# Side-chain replacements in a minibinder for a RelA/SpoT domain-containing protein

The target was a RelA/SpoT domain-containing protein from Bacillota.

Target sequence: MNDIAKSLGSEMYGLEFSVKTASSVEDKIARKKKVGYTEKEAIESMGDIVRYTQLCSHDKIAGNTIKTIELLTKKGYDVIEVDNKYLDPNSDYKGVHINAVSPEGQKFELQIHSKESMEVKDKIHPMYEEARNVKTSENRSIELKKKMKEISSALPQPKGIESVKNFKKG

Starting minibinder: MSVKEKFANQFSEAQRALAERAFPLAEVLAEEGSSVEFEKLKDDDEELQFVMKLTSPDDPDDPIYIIITIDL

Modelled complex:
């Protein structure tokens, strides 16, 4: 029983992500309200999102990001943000995020990753969730954030990644 | 066989209706001449998740994978 999903999971890491819990959902609502969302707006911002992750060789991340932006633009997509976390030495997380709007008006996020960066992301994800939980002490949250930064800092910079500039409309 | 036809053979009618938003982007990212393989990864009451493997004839040993997650 060899399939693409099994091959990916055995070679790079599992593609199953954490099960959403009531406390995680409640924490997300609370954080959105903290930055100005109504409860209704916070809830409506969940559940109708299609998320995309491109996986490629680590040293092709920069080139593939640039090519993807060019393809999207050529096809009439509106690229509204490029967030290159590799340019921030203090980031708890390394990855490239593209936010765009389709010609039909649908917002979406595309992340660009490698096997190596996805393994790091998967390793730090539970730490990130615990550090954000309102029940977690400040001392524990600081400890988790330090661990996430140590793990993320061990990820090598992709070749040519400095050519991927941060960008945000508006 | 088009991306839509390959997709339709592996997914329920309801799943296809939900995933319809992904088809235009998937076709943009599946460059001309590329082979496309699909696999459903997750199918529960929270998420529908699948992967596209895109293999360019110019670089057959270095495929790109697109993981697509649809929140339900």
């Amino acid at each position: 029983m060899n399939d693409i999903a099994k091959s990916l999971g055995s070679e790079m890491y599992g593609l199953e992500f954490s099960v959403k819990t009531a406390s995680s959902v409640e924490d997300k609502i609370a954080r959105k309200k903290k930055v100005g969302y109504t409860e209704k707006e916070a809830i409506e911002s969940m559940g109708d999102i299609v998320r995309y992750t491109q996986l490629c060789s680590h040293d092709k991340i920069a080139g593939n990001t640039i090519k993807t932006i060019e393809l999207l633009t050529k096809k009439g997509y509106d690229v509204i943000e490029v967030d290159n976390k590799y340019l921030d030495p203090n980031s708890d997380y390394k990855g490239v995020h593209i936010n765009a709007v389709s010609p039909e008006g649908q917002k979406f996020e595309l992340q660009i990753h490698s096997k190596e960066s996805m393994e790091v992301k998967d390793k730090i994800h539970p730490m990130y969730e615990e550090a954000r939980n309102v029940k977690t002490s400040e001392n524990r949250s600081i400890e988790l954030k330090k661990k996430m930064k140590e793990i993320s800092s061990a990820l090598p910079q992709p070749k040519g990644i400095e050519s991927v500039k941060n960008f945000k409309k508006g | 066989m088009s991306v839509k036809e390959k997709f339709a053979n592996q997914f329920s009618e309801a799943q296809r209706a939900l995933a319809e938003r992904a088809f235009p982007l998937a076709e943009v990212l599946a460059e001309e001449g590329s082979s496309v393989e699909f696999e459903k990864l997750k199918d529960d009451d929270e998420e529908l998740q699948f992967v596209m493997k895109l293999t360019s004839p110019d670089d057959p040993d270095d495929p790109i994978y697109i993981i697509i997650t649809i929140d339900l």

All structures and binding outcomes described here were computed predictions, not measurements.

## Helix 2 and the acidic loop

In round 1, V28L+E37G+E39K was predicted to bind worse than the starting design, which remained the incumbent. In binder helix 2, leucine met the same target residues as valine (L71, K75 and Y77), while positions 37 and 39 in strand 1 had little or no contact before or after. Binder D71 lost its backbone hydrogen bond to target I49, but the local contacts offered no clear cause.

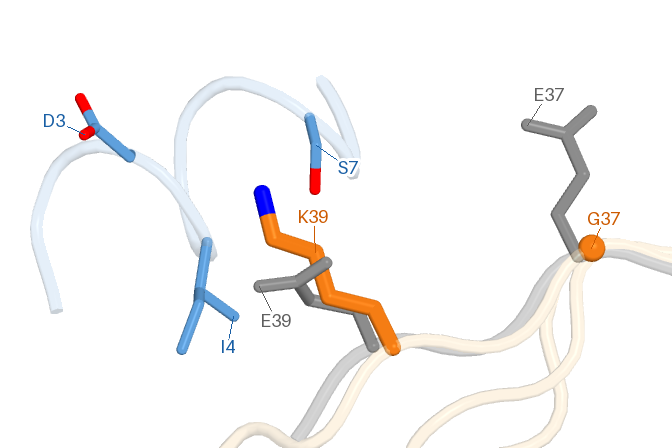
E39K and E37G near target D3, I4 and S7, with the old binder laid onto the new pose, old side chains gray, new ones orange and target residues blue. These views use one predicted model apiece and draw its polar contacts as dashes; only those that persist from model to model count as bonds in the text.

Round 2 tried R21V+A22W+D62Q, and predicted affinity decreased. In helix 2, valine rested against target Q106, and tryptophan, like alanine, against Y52. In the loop, glutamine gave up aspartate's hydrogen bond to target S57 and salt bridge to K60. Removing the charge beside this lysine may have contributed.

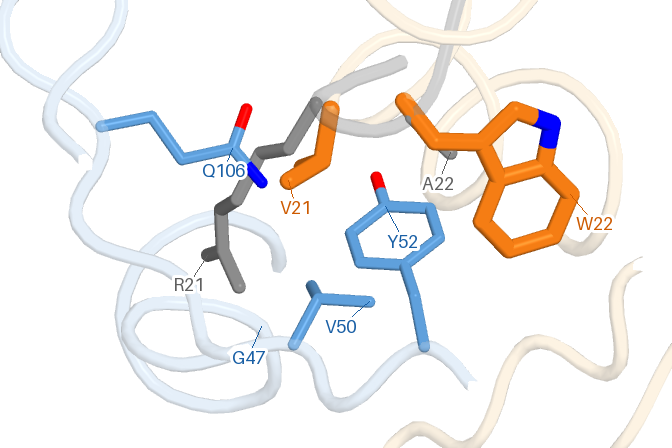
R21V and A22W near target G47, V50, Y52 and Q106, with the old binder laid onto the new pose.

E46V+D59L, in round 3, was predicted to be damaging. Loop position 46 had no lasting contact in either form, but D59L removed the binder's other salt bridge to target K60. The two rejected loop variants suggested that this lysine favored acidic neighbors.

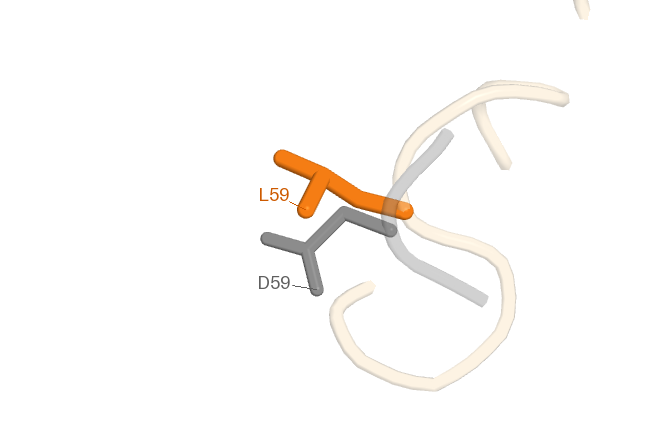
D59L, with the old binder laid onto the new pose and no target residue close enough to draw.

## Strand 3 and its surroundings

In round 4, E39I+D45E+I67T increased predicted affinity and became the incumbent. In binder strand 3, threonine kept the backbone hydrogen bond to target T53 but lost isoleucine's packing against L55. The longer acid at loop position 45 reached target R31 to form a salt bridge, while binder I39 only grazed the target. In helix 2, E31 switched its salt bridge from target K67 to K75, and A22 and E32 gained hydrogen bonds to target Y52 and Q54, respectively. No single replacement could be credited.

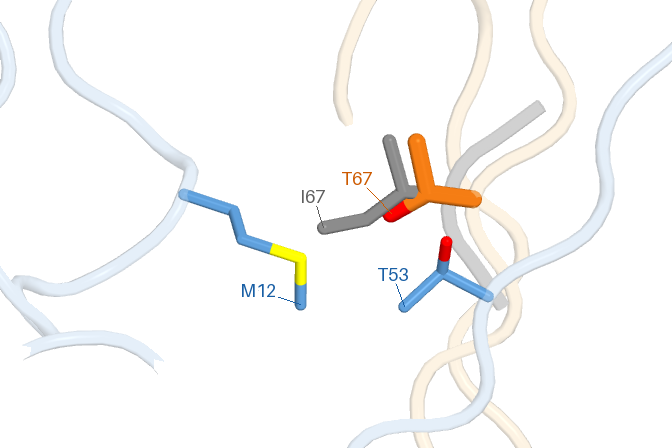
I67T near target M12 and T53, with the old binder laid onto the new pose.

The round 5 pair, R21K+D71S, was predicted to be advantageous and was carried forward. Lysine in helix 2 gave up arginine's salt bridge to target D48 and hydrogen-bonded to the target backbone at E44 and M46, instead of M46 and G47. Serine in strand 3 lost a salt bridge to target R51, but kept the strand pairing and added hydrogen bonds to the backbone of D48 and I49. These bonds may have outweighed the charge pairs, which often contribute little when exposed to water.

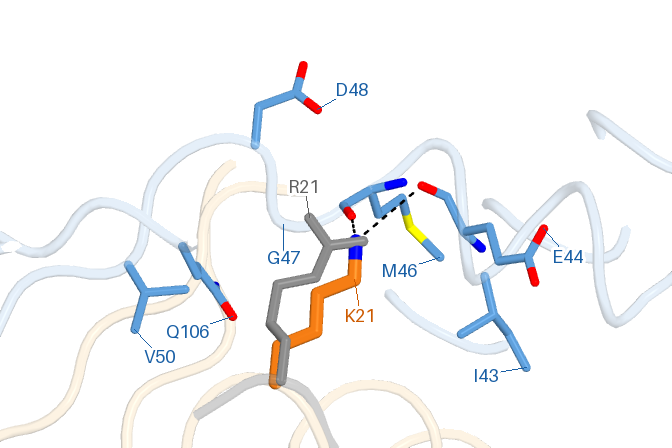
R21K among target I43, E44, M46, G47, D48, V50 and Q106.

Round 6 introduced K21R+L25I+E32F, which left predicted affinity about unchanged and was not retained. Along helix 2, arginine bonded to the backbone of target G47, and isoleucine added target Q106 to leucine's partners Y52, Y77 and F108. Phenylalanine lost glutamate's hydrogen bonds to target Q54 and T68 and lay against N64, K67 and T68, perhaps an even trade of polar contact for packing.

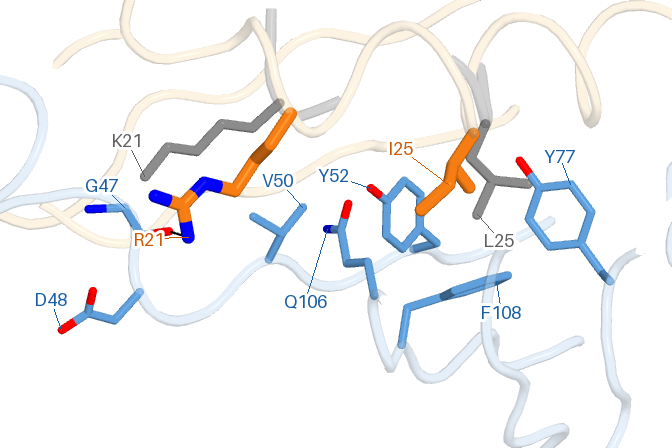
K21R and L25I near target G47, V50, Y52, Y77, Q106 and F108.

In round 7, E45D+I70R+L72D was predicted to bind far worse and was discarded. No reliable bound arrangement emerged, so new contacts could not be assigned. Binder I70 had covered target V50, and the terminal L72 had nestled against target S24, V25 and M46. Placing charges on this largely nonpolar surface was a plausible cause.

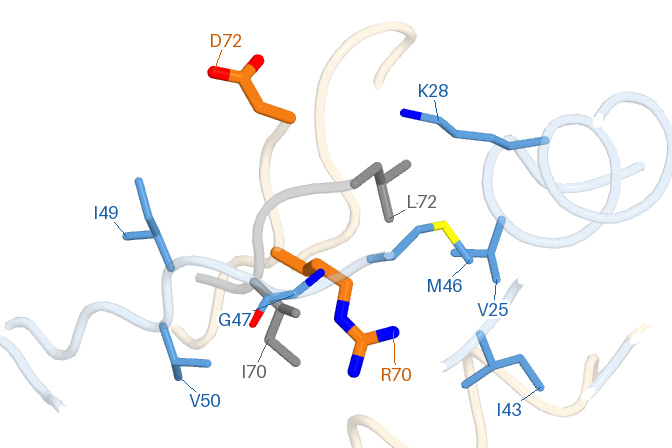
L72D and I70R near target V25, K28, M46 and V50, with the variant laid onto the earlier design's pose.

A17L+Y65H+L72Y, in round 8, was predicted to be tolerated without gain, so the incumbent stayed. Leucine in helix 2 touched target I43 as alanine had, and histidine in strand 3 preserved the backbone bond to target L55, which needs no particular side chain. The terminal tyrosine packed against target K28 and M46 instead of S24, V25 and M46, apparently an adequate substitute for leucine.

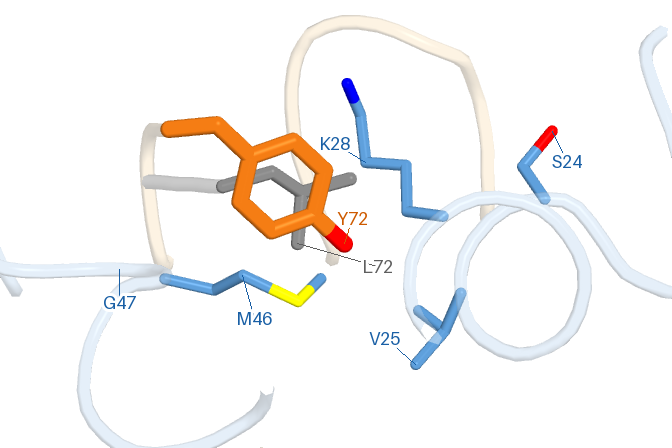
L72Y beside target S24, V25, K28, M46 and G47.

## The target-facing side of helix 2

With L25A+E32L+D44N in round 9, predicted affinity increased, and the variant became the incumbent. Despite its size, alanine still reached target Y52, Y77 and F108. Leucine at position 32 gave up glutamate's hydrogen bonds and lay against target K67 and L71, whose aliphatic portions probably suited a nonpolar partner. Asparagine in strand 1 kept the backbone bond to target S24. The individual contributions remained unresolved.

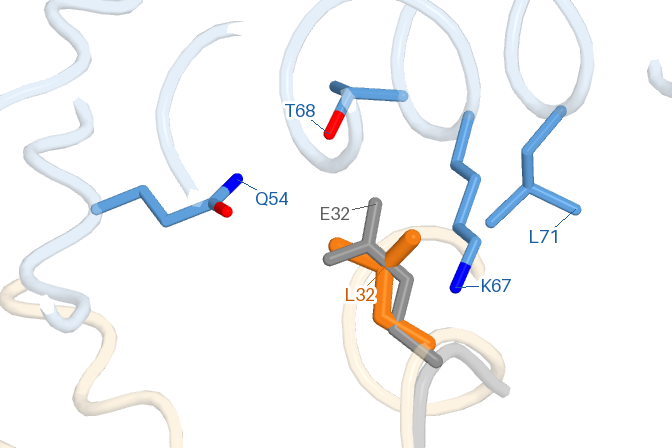
E32L beside target Q54, K67, T68 and L71.

Round 10 combined A22Y+A26E+D43A, which was predicted to be strongly damaging and was rejected. Tyrosine made new contacts with target M46, G47, V50 and Q106, but the binder shifted, and its A25 lost contact with target Y52. Glutamate at position 26 found no stable partner. In strand 1, alanine removed aspartate's hydrogen bonds to target S23 and the backbone of S24 and V25. Either crowding or the loss of this polar anchor could have been responsible.

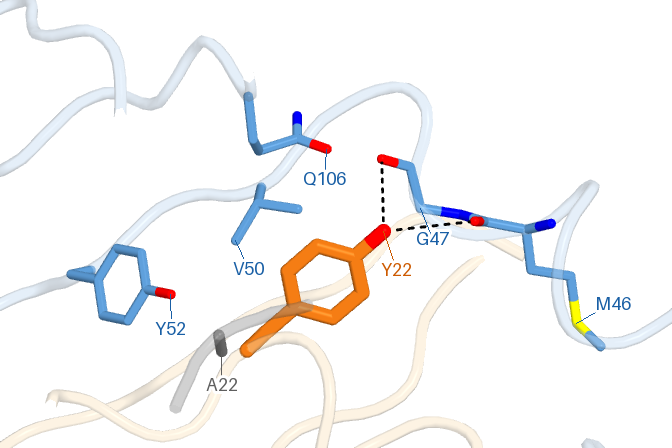
A22Y among target M46, G47, V50, Y52 and Q106.

In round 11, V28I+Y65H was predicted to bind about as well as the incumbent, which was kept. Isoleucine added target L72 to valine's partners L71, K75 and Y77. Histidine lost tyrosine's packing against target L55 but held the backbone bond, again suggesting that the tyrosine ring was dispensable.

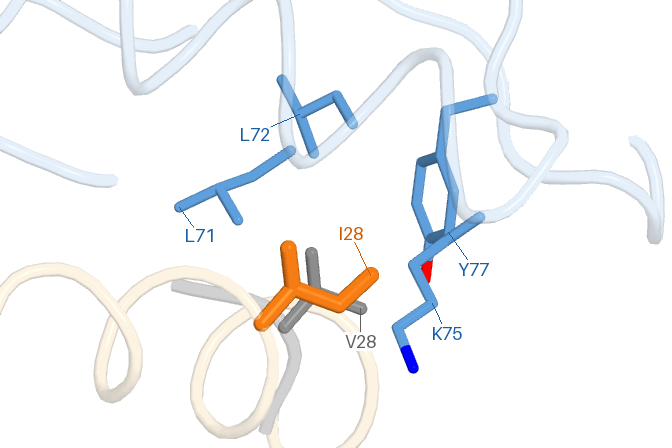
V28I beside target L71, L72, K75 and Y77.

## Contacts around target V25 and along the paired strands

Round 12 brought Q15R+A17I+E45D, and predicted affinity decreased sharply, leaving the incumbent in place. In helix 2, arginine kept glutamine's contact with target V25 and added a salt bridge to E26, while isoleucine still met target I43. Aspartate exchanged a backbone bond to target S24 for one to K28 and a salt bridge to R31. Binder D43 no longer packed against target S23, but these changes did not readily explain so large a decline.

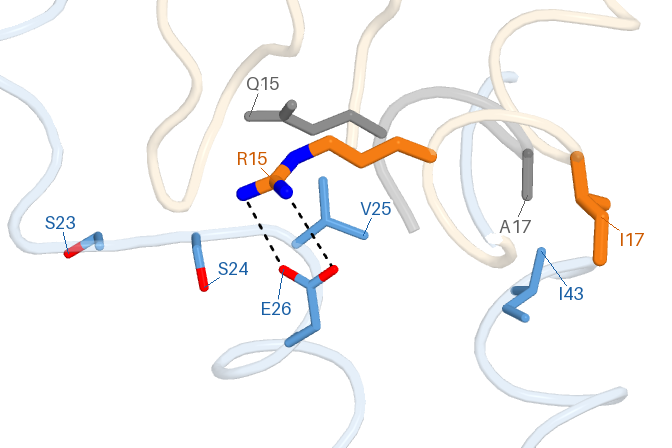
Q15R and A17I near target S23, S24, V25, E26 and I43.

Q15L+L32S, in round 13, was predicted to bind far worse and was set aside. Leucine at position 15 touched target A22 as well as V25, but serine at 32 scarcely reached target K67 and L71. Binder D43 and E45 also lost hydrogen bonds to target S23 and S24, respectively. The cost may have come from lost nonpolar packing, the disturbed polar network, or both.

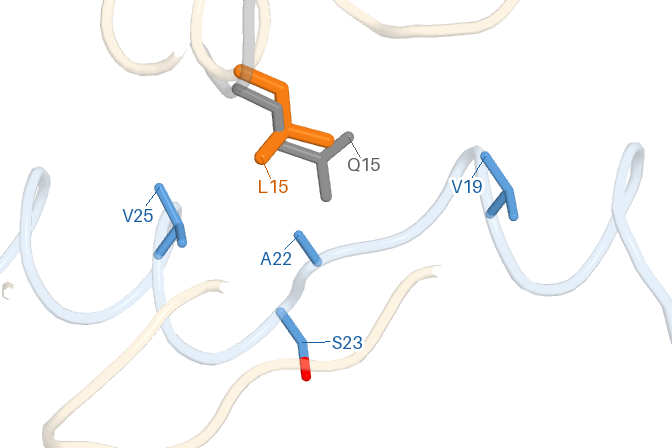
Q15L beside target V19, A22, S23 and V25.

In round 14, Q15N+A25I+I66L was predicted to be damaging and was not adopted. Asparagine still touched target V25, although binder S12 and D43 lost hydrogen bonds to target E26 and V25, respectively. Isoleucine at position 25 added contact with target Q106, whereas leucine in strand 3 largely lost the packing against target Q54. Isoleucine at 25 had been tolerated in round 6, which pointed tentatively to the other two replacements.

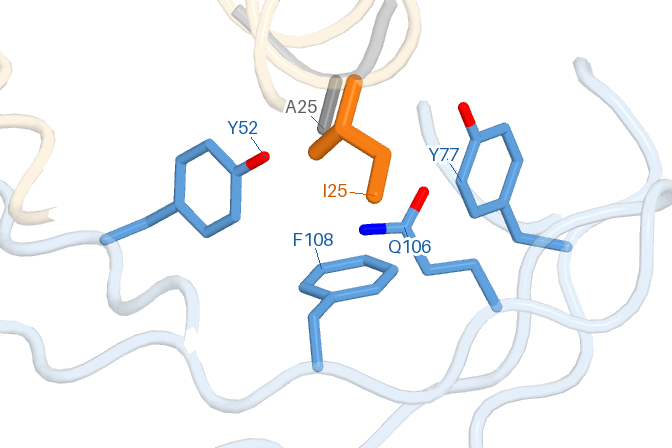
A25I among target Y52, Y77, Q106 and F108.

Round 15 tested N44D+T67I+I70V, which decreased predicted affinity, so the incumbent stood. Aspartate lost the backbone bond to target S24. Isoleucine kept the strand pairing and added packing against target I4, L8, T53 and L55, and valine touched target G47 as well as V50. However, binder A25 and V28 both lost contact with target Y77, so added packing along the strand may have come at the helix's expense.

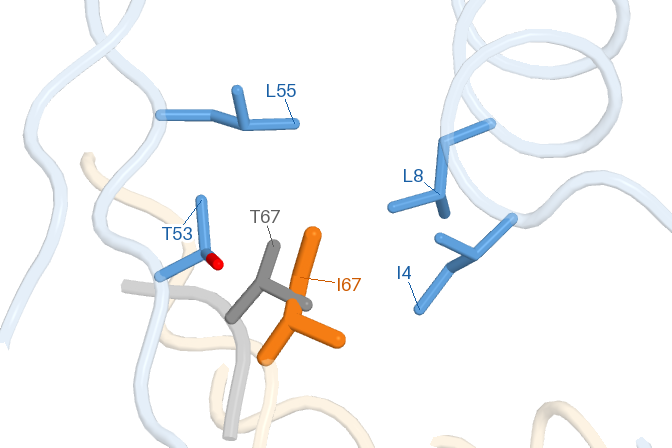
T67I beside target I4, L8, T53 and L55.

## The interface as a whole

The best design was the incumbent from round 9, which carried R21K+L25A+E32L+E39I+D44N+D45E+I67T+D71S. It was predicted to bind far better than the start, with a confidently modelled interface.

Final minibinder: MSVKEKFANQFSEAQRALAEKAFPAAEVLAELGSSVEFIKLKDNEEELQFVMKLTSPDDPDDPIYITITISL

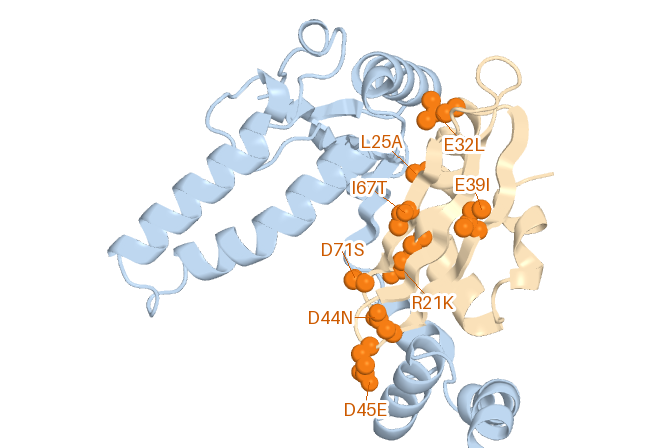
The whole final complex, with the target pale blue, the binder pale orange and side chains that differ from the start as orange spheres.

Because replacements always came in groups, preferences at single positions remained inferences. The predictions favored a binder strand paired through positions 65, 67, 69 and 71 with the target backbone from L55 to G47. The preferred strand carried small hydroxyl side chains at 67 and 71 and isoleucine at 66 and 70, and was followed by a bulky, uncharged residue at 72. Position 65 accepted tyrosine or histidine.

On binder helix 2, they favored glutamine at 15 beside target V25, lysine at 21 bonding to the target backbone, and alanine at 22 and 25 beside target Y52. Valine or isoleucine at 28 and leucine at 32 suited the surface around target L71. Polar support came from binder D43, N44 and E45 near target S23 to V25, and from binder D59 and D62 beside target K60.

The predictions disfavored variants with charges at binder positions 70 and 72, large aromatics at 22, serine at 32, replacements of Q15, or loss of the acids at 43, 59 and 62. They generally favored keeping these anchors intact over adding salt bridges or bulk.